# Side-chain swaps in a minibinder against a CarD-family regulator

The binder covered an exposed β-strand on its target, along with neighboring hydrophobic patches bordered by arginines. The target was a CarD-family transcriptional regulator from Eggerthellaceae, possibly a single domain of it.

Target sequence: MLNFALNDIVLYGSNGVCKVDAIEERDMGTYYILRPVHKSHTKLMVPANNERLLNRIRAIPSEADAKQSIKAALSAEPCWISDANARKERAKEILESGTEYELLMLARSFYLHKQKVLEAGKKATSSDNGILRSAQERVRDEFSVVFGIEPEEVDEFIFAEA

Starting minibinder, 79 residues: ELDAVIKLYAIDDFVYLELELGENKVLTLALPKDSSDPDDLYAMESESGNSPYAIKFFESLSEDVRKEIRELFKAFIKQ

Predicted complex (target, then binder):
């Protein structure tokens, strides 16, 4: 079980990088309060006595580990899952609990597929566009914190590390 | 007691409360920001997933837990 202190920066599932903002005692239990670092108006309450839900909290990577993930992702060939339901399920798994490498590959695979579809004169599905947006936001939010840069700078930073 | 991650946020004229039991199950309730009685749950709606299951799940909670959920809406609106 991971113990958390106020002001720790953590990864929390599909909500991404969050700050441990408070610990609240309520009639219905004790809660860690997390706020996504780029969506400070959002409040997440994680029950402190539920190990399954607390185990979704993970440490952010070091700069060195993040750079290694970027290099690996940029040198690899992305794989596109043709079955729409299997693709959605895999994307959900990666957004919730994937490694930085997997998250980068997710964003890259959906981006490249979207370019291919547009070049064929077609439109990417609403579902695929949503997944791409979520993956890109997760990459930008997490890596901006890891490298101490603005989210808008992340895409350029990643390509410079290639 | 409540075996869920609670997520509160506001979009436009509504406050949303999501009950996240894990990556595959999200139950959503909503309340207008300008509700004169934030303890009145008739304005609550499920947004993601199974609307009838969200209401049924909420009604299956103890009265004390339901009261606390209403207080969370009230407190969030006031901040």
């Amino acid at each position: 079980m991971l113990n958390f202190a106020l002001n720790d920066i953590v990864l929390y599932g599909s909500n991404g990088v969050c700050k441990v903002d408070a610990i609240e005692e309520r009639d219905m239990g004790t809660y860690y309060i997390l706020r996504p670092v780029h969506k400070s108006h959002t409040k997440l309450m994680v029950p402190a006595n539920n190990e399954r839900l607390l185990n979704r909290i993970r440490a952010i990577p070091s700069e060195a580990d993040a750079k290694q993930s970027i290099k690996a992702a940029l040198s690899a060939e992305p794989c596109w899952i043709s079955d729409a339901n299997a693709r959605k399920e895999r994307a959900k798994e990666i957004l919730e609990s994937g490694t930085e490498y997997e998250l980068l590959m997710l964003a890259r695979s959906f981006y490249l597929h979207k370019q291919k579809v547009l070049e064929a004169g077609k439109k990417a599905t609403s579902s695929d566009n949503g997944i791409l947006r979520s993956a890109q936001e997760r990459v930008r939010d997490e890596f901006s914190v890891v490298f101490g840069i603005e989210p808008e700078e992340v895409d350029e930073f990643i390509f410079a590390e290639a | 007691e409540l075996d869920a991650v609670i997520k509160l946020y506001a979009i436009d004229d509504f406050v949303y409360l999501e009950l996240e039991l894990g990556e595959n199950k999200v139950l959503t309730l909503a309340l207008p920001k300008d509700s004169s009685d934030p303890d009145d749950l008739y304005a609550m709606e499920s947004e993601s997933g199974n609307s009838p299951y969200a209401i049924k799940f909420f009604e299956s909670l103890s009265e004390d837990v339901r009261k606390e959920i209403r207080e969370l809406f009230k407190a969030f609106i006031k901040q």

The binder's first strand paired with the target's strand at Lys43 and Met45, while its second helix lay against target Arg26 and Met28. Every structure here, and every gain, loss or tie, was computed rather than measured. Each design was made from the incumbent, the best design up to that point.

## Design 1: Lys7 to Phe, Leu8 to Ile, Glu23 to Ala

Owing to the swaps Lys7 to Phe, Leu8 to Ile and Glu23 to Ala, the complex was predicted to weaken greatly, and the starting design remained the incumbent. In the binder's first strand, Lys7 had hydrogen-bonded to target Asn15 and rested against Thr42 and Leu44, while Leu8 had paired with target Lys43. Loop residue Glu23 had made no lasting contact. The variant could not be placed reliably on the target. The strand swaps were the likelier cause, though neither was tested alone.

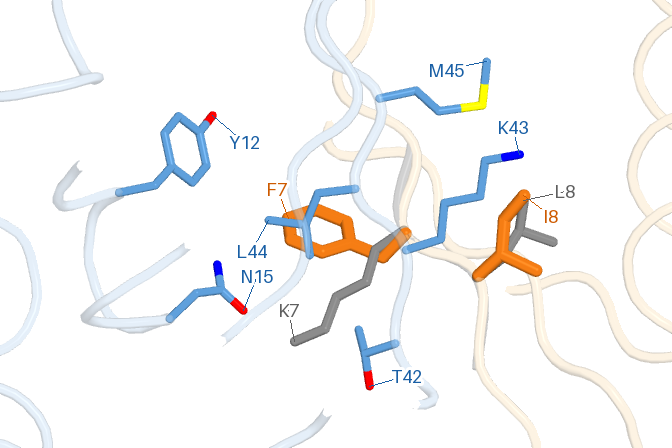
Binder Lys7 to Phe and Leu8 to Ile near target Asn15, Thr42, Lys43 and Leu44, with old side chains gray, new ones orange and target residues blue. The close-ups each come from a single predicted structure, whose polar contacts are dashed; the description keeps to bonds found in a majority of the models.

## Design 2: Glu68 to Asp

As far as predicted binding went, Glu68 to Asp was beneficial, and this design became the incumbent. In the second helix, the glutamate had formed a salt bridge with target Arg26 but sat close to the negatively charged target Asp27. Aspartate, one methylene shorter, kept the bridge and hydrogen-bonded to the backbone of target Met28. Binder Leu2 also gained hydrogen bonds to target Met28 and Tyr31. The shorter acid probably eased the repulsion while preserving the attraction.

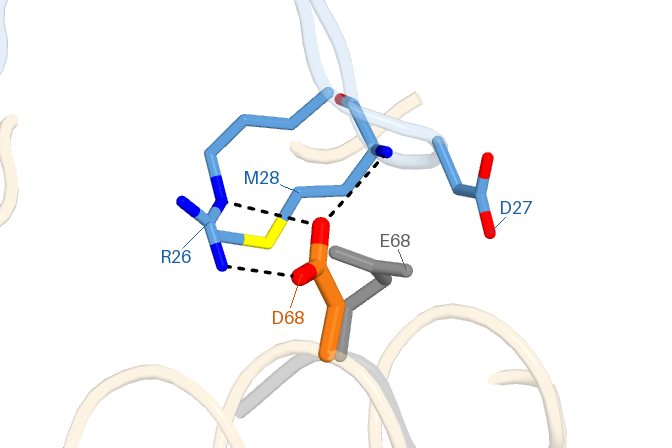
Binder Glu68 to Asp beside target Arg26, Asp27 and Met28.

## Design 3: Glu1 to Gly, Val5 to Leu

With Glu1 to Gly and Val5 to Leu in place, the binder was expected to bind better, and both swaps were carried forward. In the N-terminal loop, Val5 had touched target Tyr12 and Leu53, and the longer leucine reached target Val46 as well. Position 1 only grazed the target before and after, while binder Ile6 lost contact with target Met28. Better filling of the hydrophobic patch was a plausible explanation, although the glycine may have contributed.

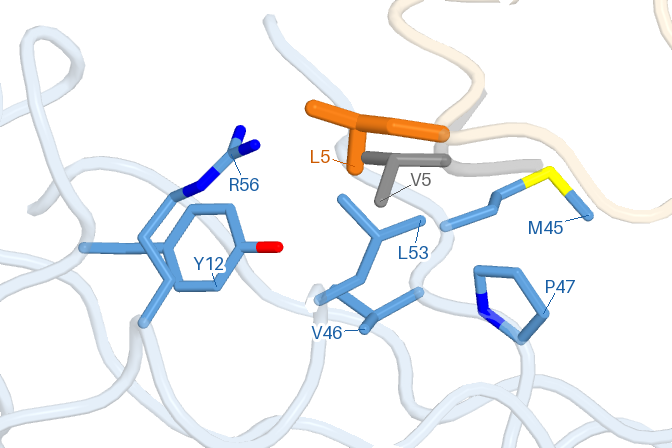
Binder Val5 to Leu among target Tyr12, Val46 and Leu53.

## Design 4: Ala4 to Val

After Ala4 to Val, the modelled complex stayed about as strong as before, so the incumbent stood. Either side chain at this loop position merely brushed target Tyr31, Met45, Pro47 and Leu53. Binder Asp3 now reached target Asn50 through a backbone hydrogen bond, and binder Leu5 slipped off target Leu53. The added bulk apparently found no pocket to fill.

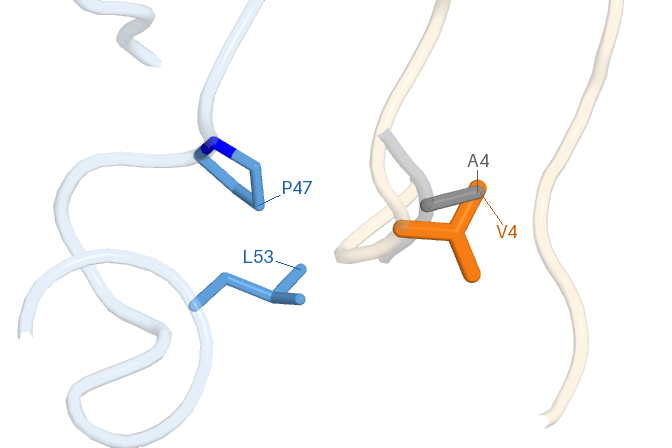
Binder Ala4 to Val near target Pro47 and Leu53.

## Design 5: Asn24 to Asp, Val65 to Ile

For computed binding, Asn24 to Asp with Val65 to Ile was roughly neutral, and neither was kept. At loop position 24, a hydrogen bond to target Lys92 became a salt bridge. In the second helix, isoleucine leaned on target Met28 as valine had. Charged groups pay a price for shedding water, which may have offset the new attraction.

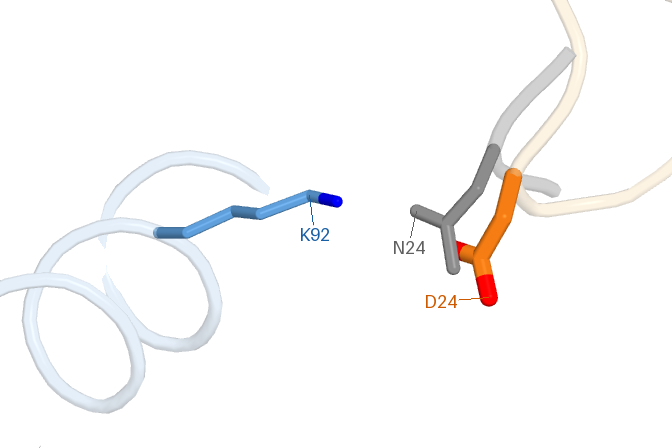
Binder Asn24 to Asp beside target Lys92.

## Design 6: Glu20 to Trp, Asp68 to Gln

Carrying Glu20 to Trp and Asp68 to Gln, the binder was predicted to bind far worse, and the incumbent held. Tryptophan in the second strand gave up the salt bridge to target Arg56 and found no stable partner. Glutamine still touched target Met28 but lost the hydrogen bond to its backbone and the bridge to target Arg26. Binder Leu5, Lys7 and Asn24 also lost contacts. Removing both acids from their arginines probably drove the decline, in unknown shares.

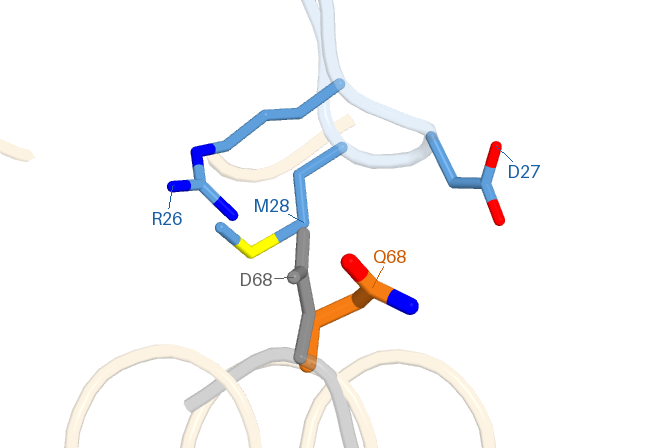
Binder Asp68 to Gln beside target Arg26, Asp27 and Met28.

## Design 7: Leu5 to His

Owing to Leu5 to His alone, the modelled complex weakened sharply, so leucine stayed. Histidine lay against target Tyr12 and hydrogen-bonded to it, but abandoned target Val46 and Leu53. The bond from binder Lys7 to target Asn15 also disappeared. A polar ring seemed a poor substitute for aliphatic packing on this patch, even with a new hydrogen bond.

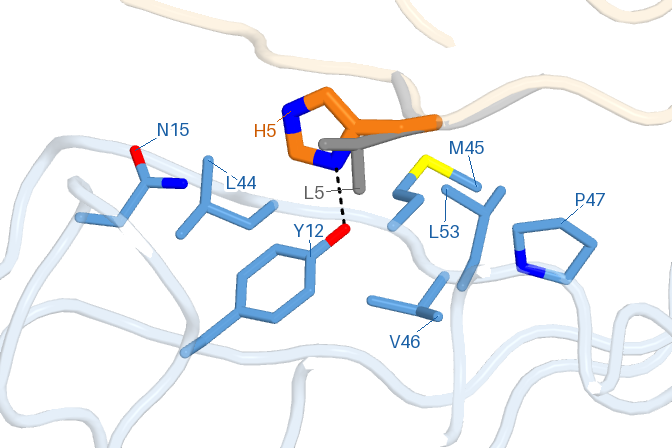
Binder Leu5 to His among target Tyr12, Asn15, Val46 and Leu53.

## Design 8: Leu17 to Met

As far as expected binding went, Leu17 to Met was essentially neutral and was not retained. Neither residue at this second-strand position engaged the target consistently, so exchanging similar hydrophobic side chains presumably left the interface undisturbed.

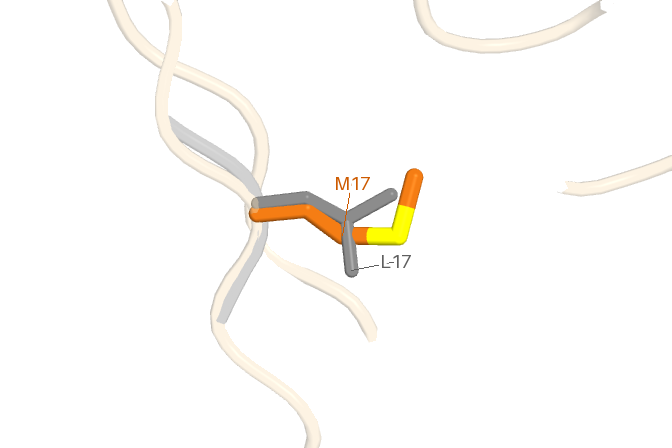
Binder Leu17 to Met, with no target residue close enough to draw.

## Design 9: Ala54 to Gly, Gln79 to Glu

With Ala54 to Gly and Gln79 to Glu in place, predicted binding was about the same, and the incumbent was unchanged. Position 54, in the first helix, had no regular target partner in either form. The terminal glutamine had skimmed target Arg35, whereas glutamate formed a salt bridge with it. Binder Ala10 and Phe76 gained contacts with target His41, but binder Lys7 drew near the like-charged target Lys39. That repulsion, or glycine's tendency to loosen helices, may have cancelled any gain.

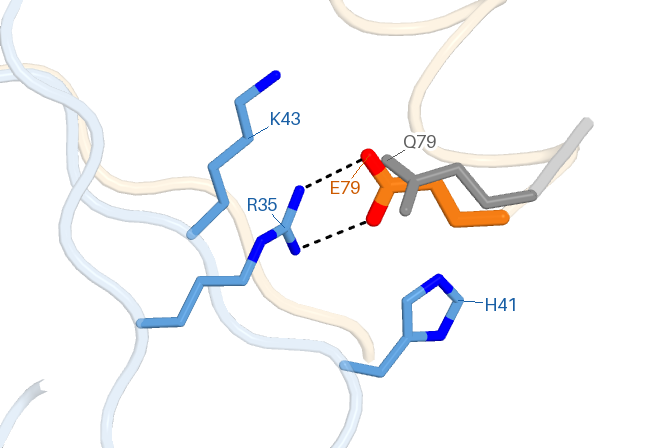
Binder Gln79 to Glu near target Arg35, His41 and Lys43.

## Design 10: Ile6 to Val, Val65 to Tyr, Gln79 to Tyr

Under the swaps Ile6 to Val, Val65 to Tyr and Gln79 to Tyr, the complex was computed to be much weaker, and all were dropped. The smaller Val6 preserved strand pairing with target Met45 but no longer reached target Tyr31. Binder Tyr65 kept the contact with target Met28, while Tyr79 lost even the faint touch on target Arg35. Binder Leu2 also came away from target Met28. Either thinner packing at position 6 or crowding at position 65 could have been responsible.

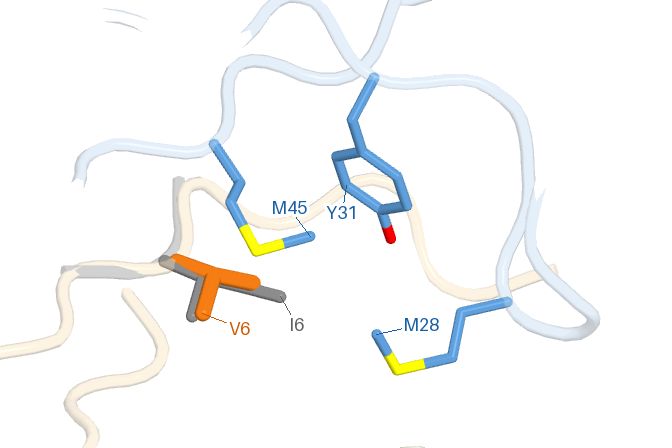
Binder Ile6 to Val near target Met28, Tyr31 and Met45.

## Design 11: Ala4 to Val, Ala10 to Lys, Gln79 to Glu

In terms of predicted binding, the combination of Ala4 to Val, Ala10 to Lys and Gln79 to Glu was about neutral and was set aside. Val4 again made only glancing contact. Lys10 extended the first strand's backbone pairing to target His41, where alanine had been unengaged, and Glu79 bridged to target Arg35 and Lys43. The contacts did not explain why these additions brought no gain.

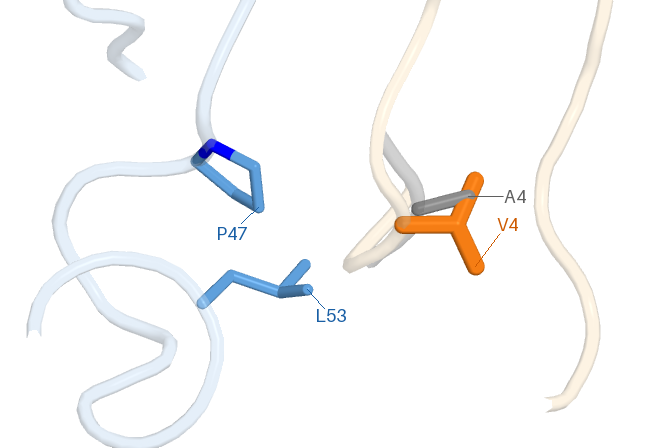
Binder Ala4 to Val beside target Pro47 and Leu53.

## Design 12: Lys7 to Tyr, Tyr9 to Leu, Glu20 to Met

With Lys7 to Tyr, Tyr9 to Leu and Glu20 to Met installed, the binder was expected to bind far worse, and the incumbent stayed. The original strand residues had supplied, respectively, a hydrogen bond to target Asn15, packing against target Thr42 and a salt bridge to target Arg56. No trustworthy bound arrangement emerged. Designs 1 and 6 had also replaced Lys7 or Glu20 and fared badly, which suggested that these residues mattered without isolating either.

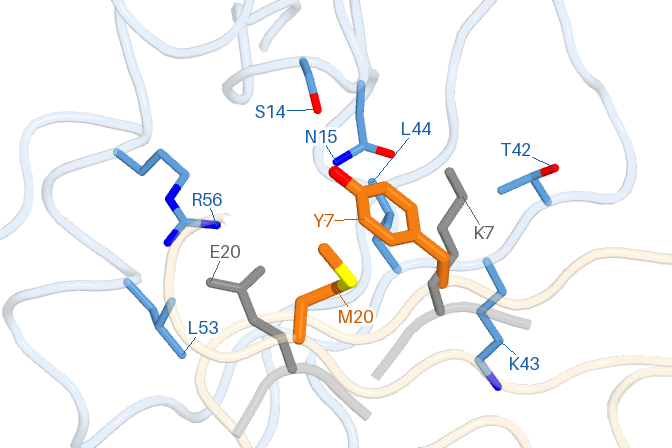
Binder Lys7 to Tyr and Glu20 to Met, laid onto the earlier design's pose near target Asn15, Thr42, Leu44 and Arg56.

## Design 13: Leu8 to Ser

Owing to Leu8 to Ser, the predicted complex weakened severely, and the swap was discarded. Leucine had both paired with the backbone of target Lys43 and nestled against that residue. With serine, the binder had no dependable position on the target. Since serine can make the same backbone bonds, the loss probably reflected leucine's hydrophobic bulk, used against the target or in supporting the binder's own strand.

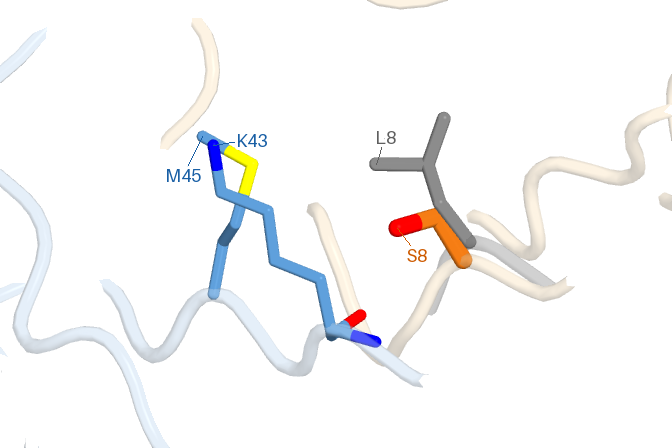
Binder Leu8 to Ser, laid onto the earlier design's pose near target Lys43 and Met45.

## Design 14: Val65 to Ile

As far as modelled binding went, Val65 to Ile by itself was close to neutral, and valine was kept. Both side chains rested on target Met28. As in design 5, the extra carbon appeared to be tolerated without adding anything useful.

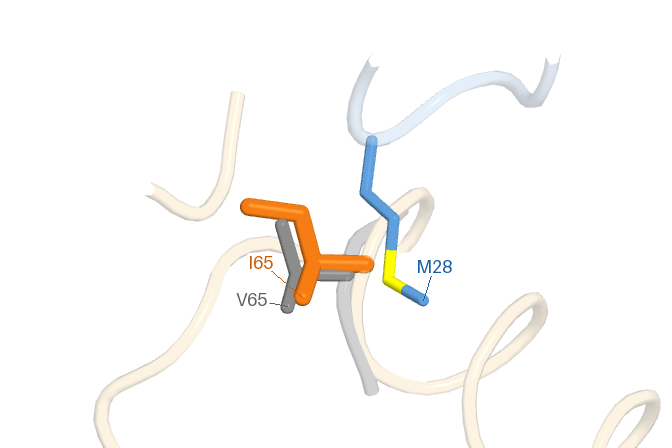
Binder Val65 to Ile beside target Met28.

## Design 15: Glu45 to Met, Pro52 to Glu, Gln79 to Glu

With Glu45 to Met, Pro52 to Glu and Gln79 to Glu in place, the binder was predicted to bind better and became the incumbent. Binder positions 45, in the fourth strand, and 52, in the first helix, made no persistent target contact before or after. Glu79 again bridged to target Arg35, and binder Ala10 both paired with and lay against target His41, although binder Lys7 approached target Lys39.

Similar contacts had appeared in designs 9 and 11 without benefit, so the bridge could not take the credit alone. The other swaps may have helped through the binder's own fold, but the contacts left this unresolved.

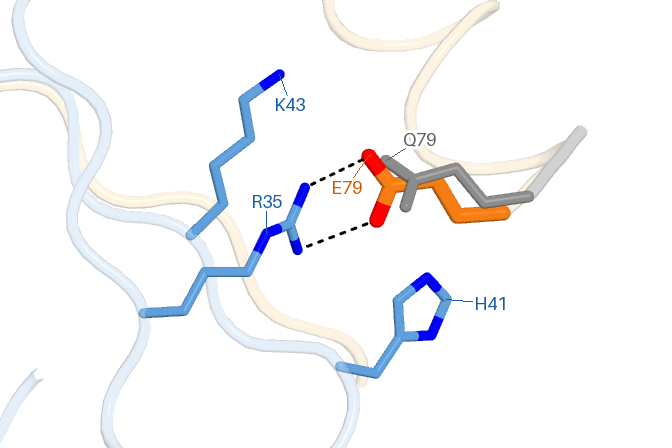
Binder Gln79 to Glu beside target Arg35, His41 and Lys43.

## The final design and what the target wants

Design 15 was the best overall, with predicted binding far better than at the start. It carried Glu1 to Gly, Val5 to Leu, Glu45 to Met, Pro52 to Glu, Glu68 to Asp and Gln79 to Glu.

Final sequence: GLDALIKLYAIDDFVYLELELGENKVLTLALPKDSSDPDDLYAMMSESGNSEYAIKFFESLSEDVRKDIRELFKAFIKE

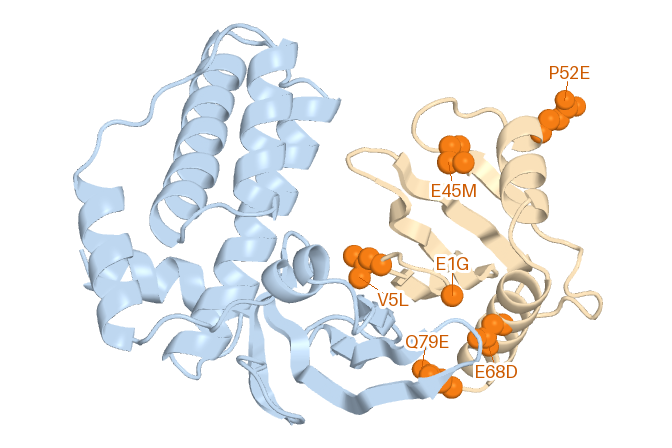
The whole final complex, with the target pale blue, the binder pale orange and side chains that differ from the start as orange spheres.

The predictions favored a binder strand paired through positions 6, 8 and 10 with target Met45, Lys43 and His41. Along it, the best design kept Ile6 against target Tyr31, Lys7 bonded to target Asn15, a bulky hydrophobic Leu8, and Tyr9 against target Thr42. Just ahead of the strand, an aliphatic Leu5 suited the patch formed by target Tyr12, Val46 and Leu53. Binder Leu2, Val65 and Leu72 gathered around target Met28, while binder Phe76 covered target His41 to Lys43.

Around this core, the predictions favored acids facing the target's arginines. The clearest case was the short Asp68 at target Arg26, with less direct support for Glu20 at Arg56 and Glu79 at Arg35. They argued against polar replacements such as histidine at position 5 or serine at position 8. From combined swaps only, they also cautioned against aromatics at position 7, trimming Ile6, and removing the acids at positions 20 and 68. Modest hydrophobic swaps at positions 4, 17 and 65 made little difference, and an added salt bridge at the rim did not reliably improve predicted binding.